# Shaping a minibinder against a nucleotidyltransferase domain

The target was a nucleotidyltransferase domain-containing protein from Bdellovibrionales.

Target sequence: MGLLRLSKNPVGFDPIVKAKGIVQSIPSKALIRSARIFGSAVSGNMTPDSDLDILLTFDNLNNLELVKNEIFYVIKVDIAIDWIFKIHDDYELNKDIGGVCFEAAHYGKDIL

Starting binder sequence: GIFERYPEYRLTPESLRPERYLKFRRLANSLSLSEALELKGDVEAFGRENPLVALILRRIVENRIEYAEYRIRKRRRQ

The two are predicted to dock like this:
Amino acid sequence: MGLLRLSKNPVGFDPIVKAKGIVQSIPSKALIRSARIFGSAVSGNMTPDSDLDILLTFDNLNNLELVKNEIFYVIKVDIAIDWIFKIHDDYELNKDIGGVCFEAAHYGKDIL
Amino acid sequence: GIFERYPEYRLTPESLRPERYLKFRRLANSLSLSEALELKGDVEAFGRENPLVALILRRIVENRIEYAEYRIRKRRRQ
Repeated sequence: MGLLRLSKNPVGFDPIVKAKGIVQSIPSKALIRSARIFGSAVSGNMTPDSDLDILLTFDNLNNLELVKNEIFYVIKVDIAIDWIFKIHDDYELNKDIGGVCFEAAHYGKDIL
Repeated sequence: GIFERYPEYRLTPESLRPERYLKFRRLANSLSLSEALELKGDVEAFGRENPLVALILRRIVENRIEYAEYRIRKRRRQ
């Protein structure tokens, strides 16, 4: 019981490894400027009902819309993900102000 | 509006001065979704006479609205 209580992976997989794999499955992944996982997957409070929280940034709207389309209509994922899409310059401006960008920047991990 | 409850945070043309900006950001980041929506309306009204100041402050409020909606979504899944 003690060894199982030391586990930080109560959902039976490593969420950071899983998220990296999902991002790498995106056909146009080269258009992703940065990718951050955040939320319960990083803080260690995941339950079986938890989403992964993934923020992606892009140099421009065309790249964002192409990857967003691939995520929702082309790839298949077997886990719930709350995707956040940002223009990279907006993310950089907002990451020290507040909101979801702040959470991703300060309490997240790089997964690109 | 929101400034009846928080009169010391009322918007002025000087709201981008560092100390006032930080106070506004701190207020905005403490608000509920409904309060942040009220603040968005106040910033929009202020922007009729102070469009450049309002443009910058609106970004803070929109970030808070997004975050508040995100937090509500997470609560409903727990």

All structures and binding outcomes here were computed predictions, and none was checked by experiment.

## The surface around target I97

Round 1 introduced Y21→W/I56→E/R59→L/I60→A into the binder, and the variant ranked far better than the start. Y21 in helix 1 and I60 in helix 3 had only grazed target I97, while R59 had rested against target L93 and N94. Of the new side chains, L59 brushed target D90 and the others made no lasting contact. The gains appeared elsewhere: binder L22 and N29 settled against I97, and R25 hydrogen-bonded to N94. The mutations may have helped helix 1 to seat, though none could be credited individually. This variant became the template, the best design so far and the basis for further mutations.

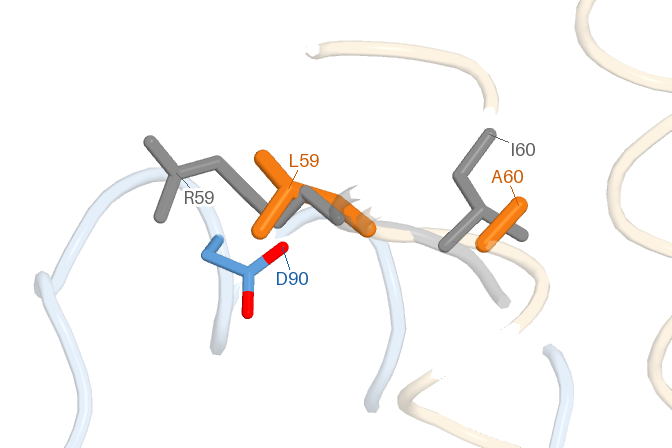
R59→L/I60→A near target D90, with the old binder laid onto the new pose, old side chains in gray, new ones in orange and target residues in blue. Throughout, dashed lines are the polar contacts of just the one model drawn; the description keeps to bonds found in a majority of the models.

In round 2, R26→E was predicted to impair binding and was not kept. The arginine in helix 1 had lightly touched target I97, whereas the glutamate found no partner. The hydrogen bond from binder R25 to target N94 disappeared, as did the salt bridge from binder K74 to target D82. Reversing a positive charge near an acidic target surface may have unsettled these other contacts.

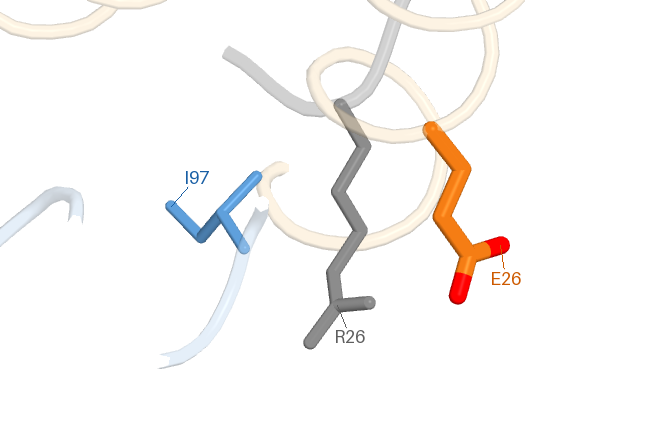
R26→E beside target I97.

## Helix 3 and the binder's loops

Round 3 combined N29→L/L59→Y/E66→Y/R77→N and came out far behind in the prediction. In the template, N29 lay against target I97, and E66 and R77 formed salt bridges with target K86 and D51, respectively. The variant could not be placed reliably, so its contacts were unknown. Removing complementary charges was a plausible cost, as was the added bulk at positions 59 and 66.

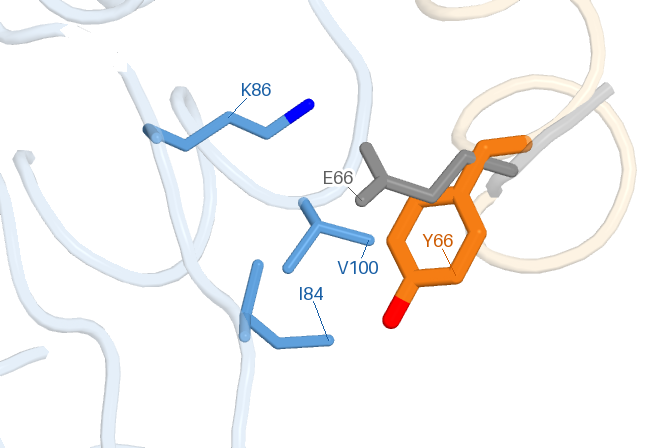
E66→Y laid onto the template's pose, with target I84, K86 and V100.

R10→P, in round 4, left the ranking essentially unchanged, and the template stayed. Neither arginine nor proline at this binder loop position engaged the target. The loop apparently tolerated a stiffer backbone without benefiting from it.

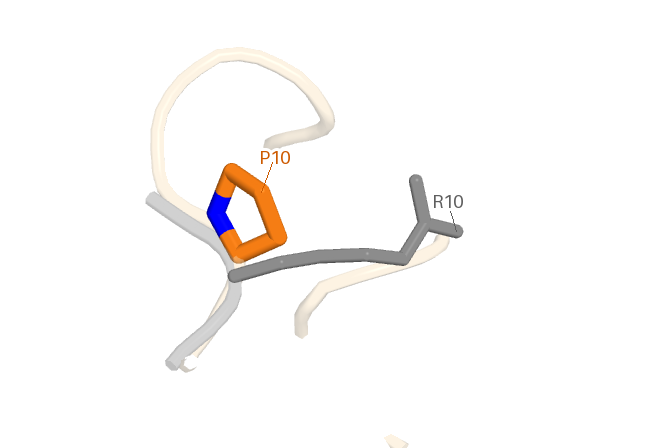
R10→P, with no target residue close enough to draw.

With N63→F/Y70→Q/K74→F/R77→Y, round 5 ranked far worse. Binder N63 had hydrogen-bonded to the backbone of target G98, Y70 had nestled against F38, D53 and V100, and K74 and R77 had between them paired with target D51, D53 and D82. No dependable pose emerged for the variant. Aromatic rings could not supply the charge of lysine and arginine, and glutamine lacked tyrosine's broad packing face, so several losses probably coincided.

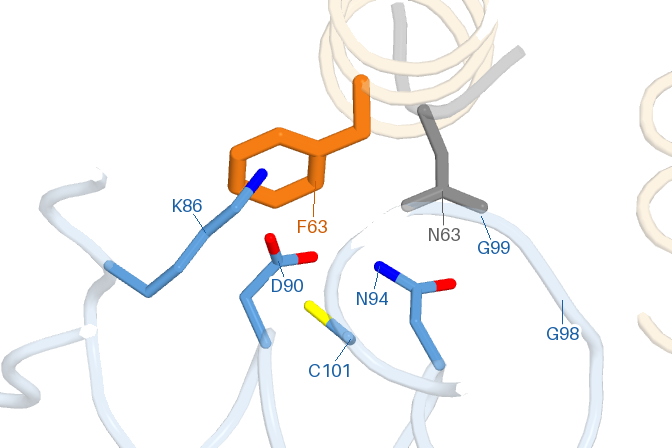
N63→F laid onto the template's pose, near target N94, G98 and G99.

Round 6 made the single mutation A54→D, which was predicted to improve binding greatly and gave the new template. This binder loop position had no stable contact with the target before or after, but the whole pose shifted. Binder L22 and R25 left target I97, and R25 gave up its hydrogen bond to N94. Binder P18 now met I97, while W21 lay against target G98 and G99, glycines whose lack of side chains allowed a flat ring near the backbone. The contacts did not reveal why the aspartate favored this arrangement.

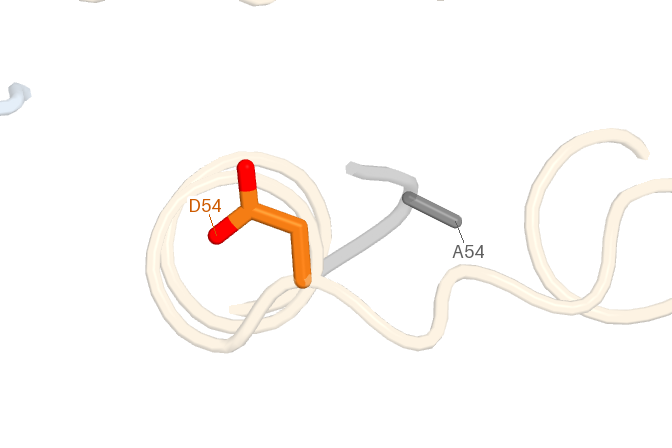
A54→D, with the old binder laid onto the new pose and no target residue within drawing range.

## The aromatic positions and the periphery

A60→M/E66→Q/Y67→W/Y70→F put round 7 far behind the new template. Binder A60 had just reached target I97, E66 had paired with K86, and Y67 and Y70 had both leaned on V100. The prediction gave no trustworthy placement for the variant. Larger side chains at 60 and 67 may have crowded the fit, but their effects could not be separated from the other changes.

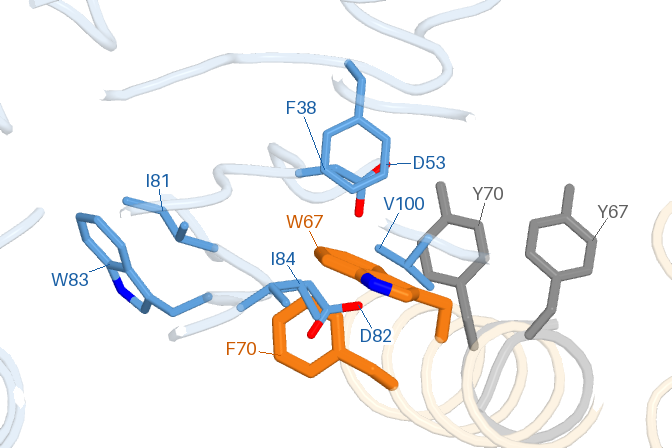
Y67→W/Y70→F laid onto the template's pose, with target F38, D53, I84 and V100 among the residues drawn.

Round 8 tested Y70→F alone, and it ranked about level with the template. Phenylalanine preserved the packing against target F38, D53 and V100 but lacked the hydroxyl that had hydrogen-bonded to D53. Binder L59 also lost contact with target L93, and R77 lost its salt bridge to D51. The hydroxyl thus seemed dispensable, and this mutation alone could not account for round 7. Tyrosine was retained.

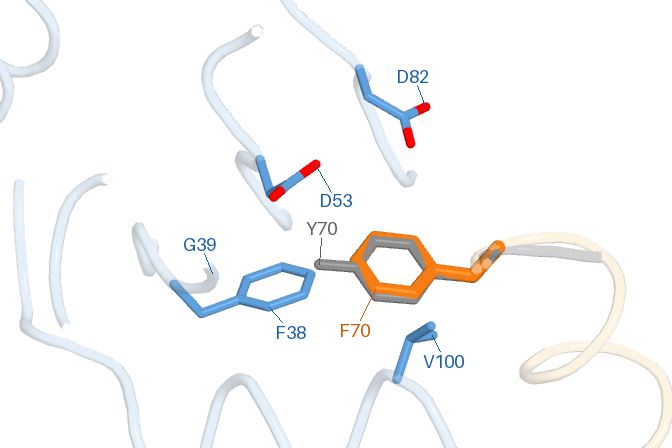
Y70→F among target F38, G39, D53, D82 and V100.

Round 9 brought R10→P/N29→D/L37→E/L57→K and came out ahead in the prediction, so all four mutations entered the template. None of these positions held a steady contact before or after. Helix 1 nevertheless adjusted: W21 gained packing and a hydrogen bond with target E103, and L22 moved from target F102 to Y107. Meanwhile binder R25 left Y107 and L59 left L93. The benefit appeared indirect and had no clear source, although R10→P had made no difference on an earlier template.

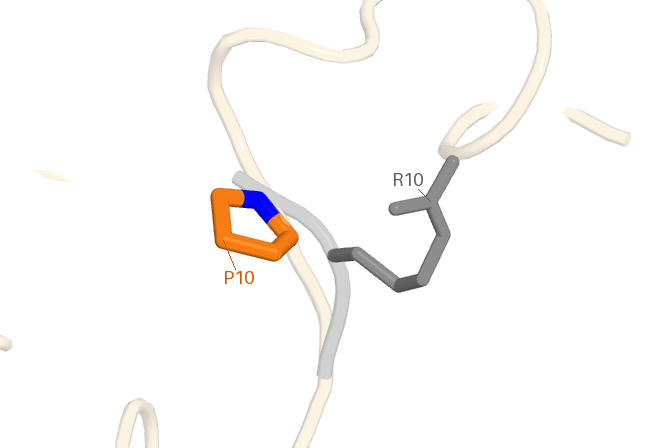
The R10→P site, with no target residue near enough to show.

## The target's aspartate patch and the L93–I97 stretch

In round 10, P18→G/R25→M/K74→R/R77→D ranked far worse. The template's P18 had sat against target I97, R25 had paired with E103, K74 had bridged to D51, D53 and D82, and R77 had lain along the D49–D51 loop, hydrogen-bonding to the D49 backbone. The variant's pose was uncertain. An aspartate facing that acidic loop would be expected to repel it, and glycine may also have loosened helix 1.

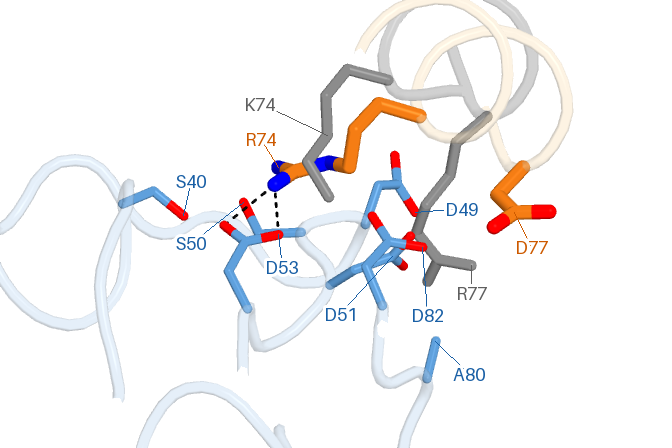
K74→R/R77→D near target D49, S50, D51, D53 and D82.

E56→L/L59→M/R73→Y/R77→V, in round 11, was predicted to impair binding severely. Binder L56 and M59 maintained the contact with target I97, and M59 also reached L93. Farther along helix 3, Y73 merely rested against target D82, where arginine had formed a salt bridge, and V77 lost hold of the D49–D51 loop. The likeliest reading was that extra hydrophobic contact could not make up for removing the arginines from the acidic patch.

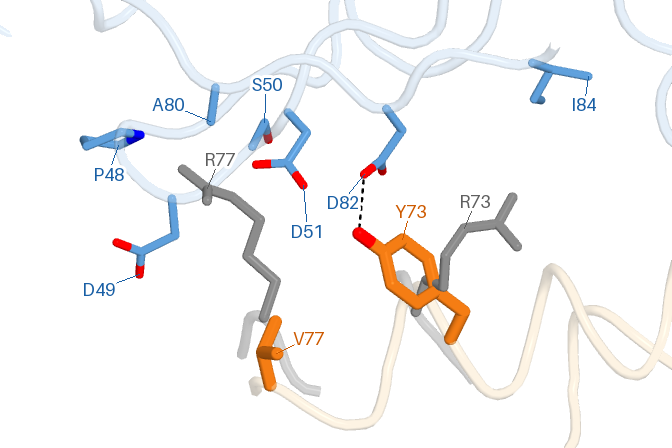
R73→Y/R77→V with target D49, S50, D51 and D82.

Round 12 tried P18→K/Y67→H/K74→S/R77→Q and fell far behind in the prediction. It yielded no reliable complex, leaving only the old contacts as a guide. Serine and glutamine lacked the positive charge that K74 and R77 had presented to the target's aspartates. The packing of binder P18 on target I97, and of Y67 on G99 and V100, may also have suffered.

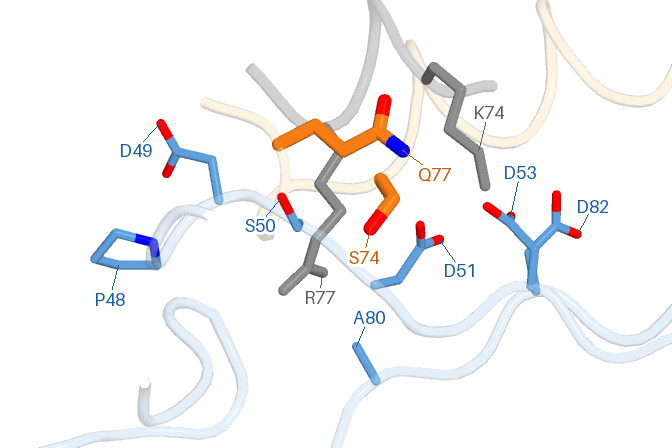
K74→S/R77→Q laid onto the template's pose, near target D49, D51, D53 and D82.

R20→Y/L22→P/P51→N/L59→Q made little difference to the ranking in round 13 and was not carried forward. Binder positions 20 and 51 remained without steady partners, and P22 lost the contact that leucine had made with target Y107. Q59 exchanged packing on target I97 for packing on L93 and a hydrogen bond to N94, while binder N63 gained a hydrogen bond to the G98 backbone. Either the gains offset the losses, or these contacts counted for little.

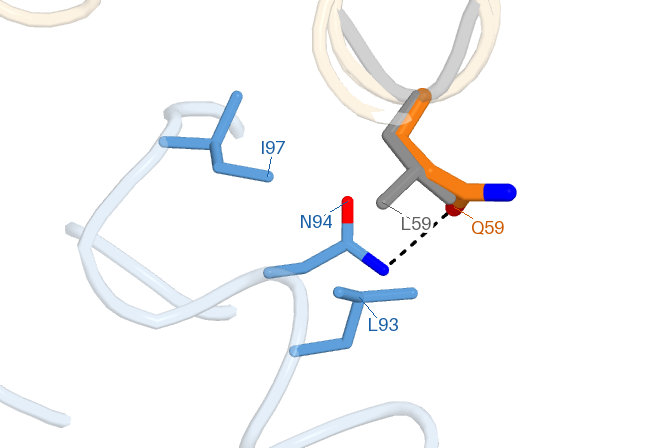
L59→Q beside target L93, N94 and I97.

## The surface around target V100 and E103

Round 14 made only R25→I, and the design ranked far worse. Arginine had both packed against target E103 and formed a salt bridge with it, whereas the shorter, uncharged isoleucine scarcely reached it. Binder W21 also lost its packing on E103, and Y67 came away from target G99 and V100. New hydrogen bonds from binder N63 and E66 to the target backbone did not compensate. The long, charged side chain therefore seemed to help hold the aromatic residues in place.

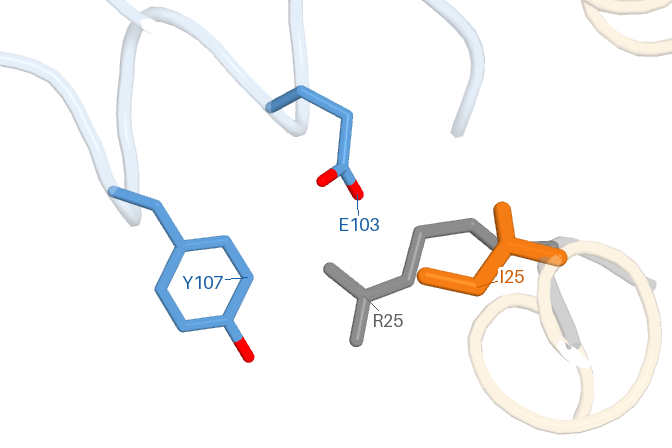
R25→I with target E103 and Y107.

For R25→M/A60→L/Y70→F/R73→N, in round 15, the prediction was a large impairment of binding. M25 still lay against target E103 but could form no salt bridge, and N73 lost the link to D82, which binder R77 took up while releasing the D49 backbone. L60 packed against target I97 as binder E56 left it, and F70 sat on F38, I84 and V100. W21 again lost its packing on E103. Given rounds 8 and 14, the loss of R25 was a stronger suspect than Y70→F, though the other mutations may have contributed.

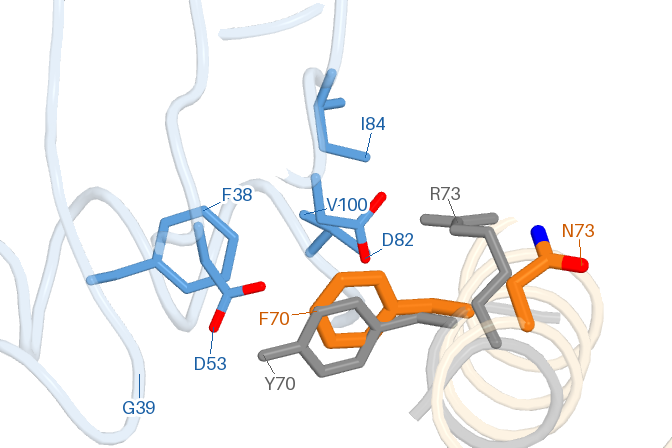
Y70→F/R73→N among target F38, D53, D82, I84 and V100.

E66→I, in round 16, came out about even with the template, which kept its glutamate. E66 had formed a salt bridge with target K86 and leaned on V100, while isoleucine only skimmed them. In contrast to round 14, removing a salt bridge cost little, perhaps because this ion pair barely repaid the cost of shedding water from its charges.

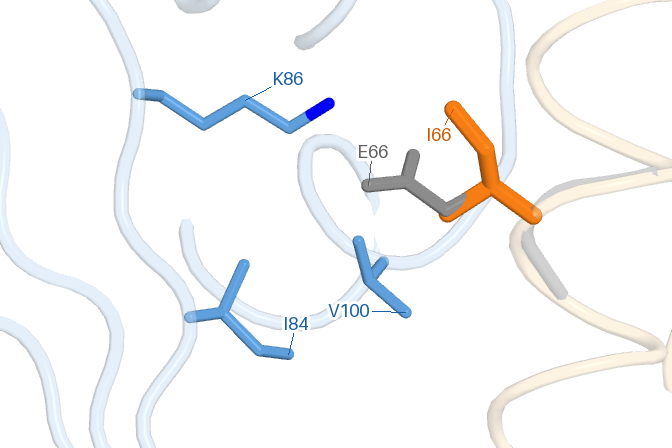
E66→I near target I84, K86 and V100.

Round 17 introduced P18→L/W21→M/Y70→R/R77→K and ranked far worse. The template's W21 had spread over target G98, G99, F102 and E103, and Y70 had covered F38, D53 and V100. No convincing pose was found for the variant. Flexible methionine and arginine were probably poor substitutes for those rings, even with acidic D53 close to position 70, but the changes at 18 and 77 could also have mattered.

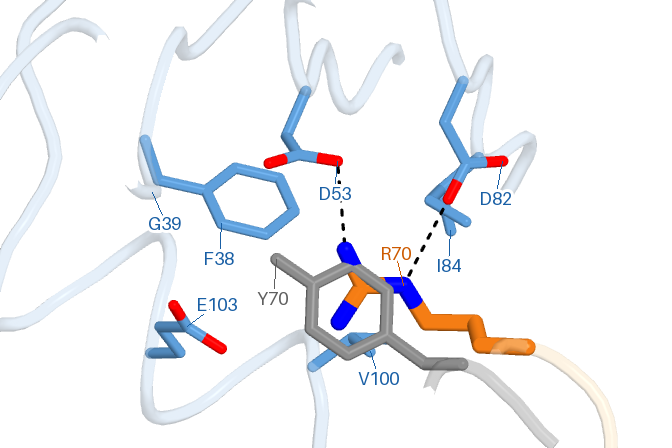
Y70→R with target F38, D53, D82 and V100.

N63→Q/R64→E/Y70→A/R77→K left round 18 far behind in the prediction. Binder N63 had hydrogen-bonded to target N94 and fitted against G98 and G99, while R64 had brushed I97 and G98. The variant's contacts could not be established. Alanine presumably left a gap where the ring of Y70 had been, and lysine, though still positive, may not have reproduced arginine's hold on the D49–D51 loop.

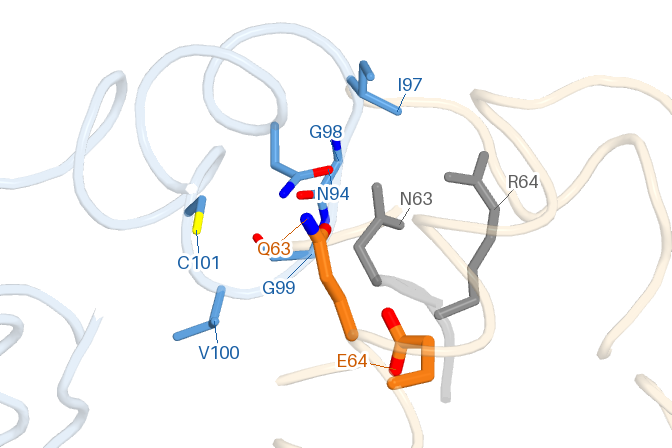
N63→Q/R64→E beside target N94, I97, G98, G99 and V100.

## The whole interface

The best design was the template from round 9, which had a confidently predicted interface and ranked far better than the start. It carried R10→P/Y21→W/N29→D/L37→E/A54→D/I56→E/L57→K/R59→L/I60→A.

Final binder sequence: GIFERYPEYPLTPESLRPERWLKFRRLADSLSLSEAEELKGDVEAFGRENPLVDLEKRLAVENRIEYAEYRIRKRRRQ

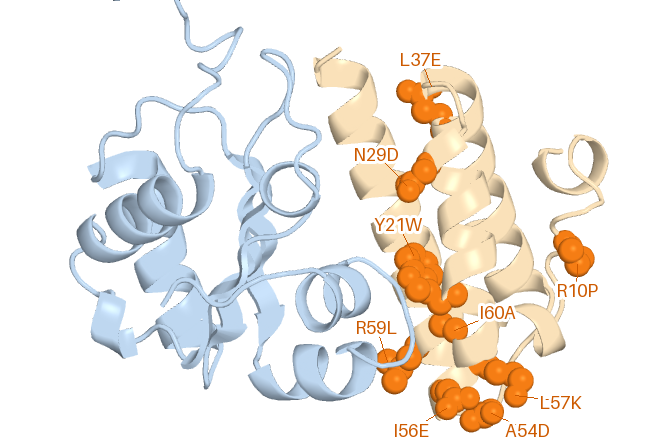
The final complex, with the target in pale blue, the binder in pale orange and side chains that differ from the start as orange spheres.

On binder helix 1, the predictions favored arginine at 25 opposite target E103, the contact best supported by a single mutation. Beside it, the broad ring of W21 covered target G98, G99 and F102, while P18 joined E56 and L59 of helix 3 around I97.

On helix 3, they favored an aromatic ring at 70 against target F38 and V100, with tyrosine and phenylalanine serving about equally. The best design also kept a small amide at 63 by target N94, tyrosine at 67 over G99 and V100, and positive R73, K74 and R77 facing the target's aspartates. Every variant that altered these five positions ranked far worse, although always with other mutations present. The salt bridge at 66 appeared optional, and positions 22 and 59 seemed tolerant of change.

The predictions argued against replacing R25 with a hydrophobic residue, reversing the charge at 26, removing the aromatic rings, or stripping positive charge from the end of helix 3. They rewarded keeping those contacts while changing residues with little or no direct contact, most clearly the aspartate at 54, which altered how the binder sat on the target.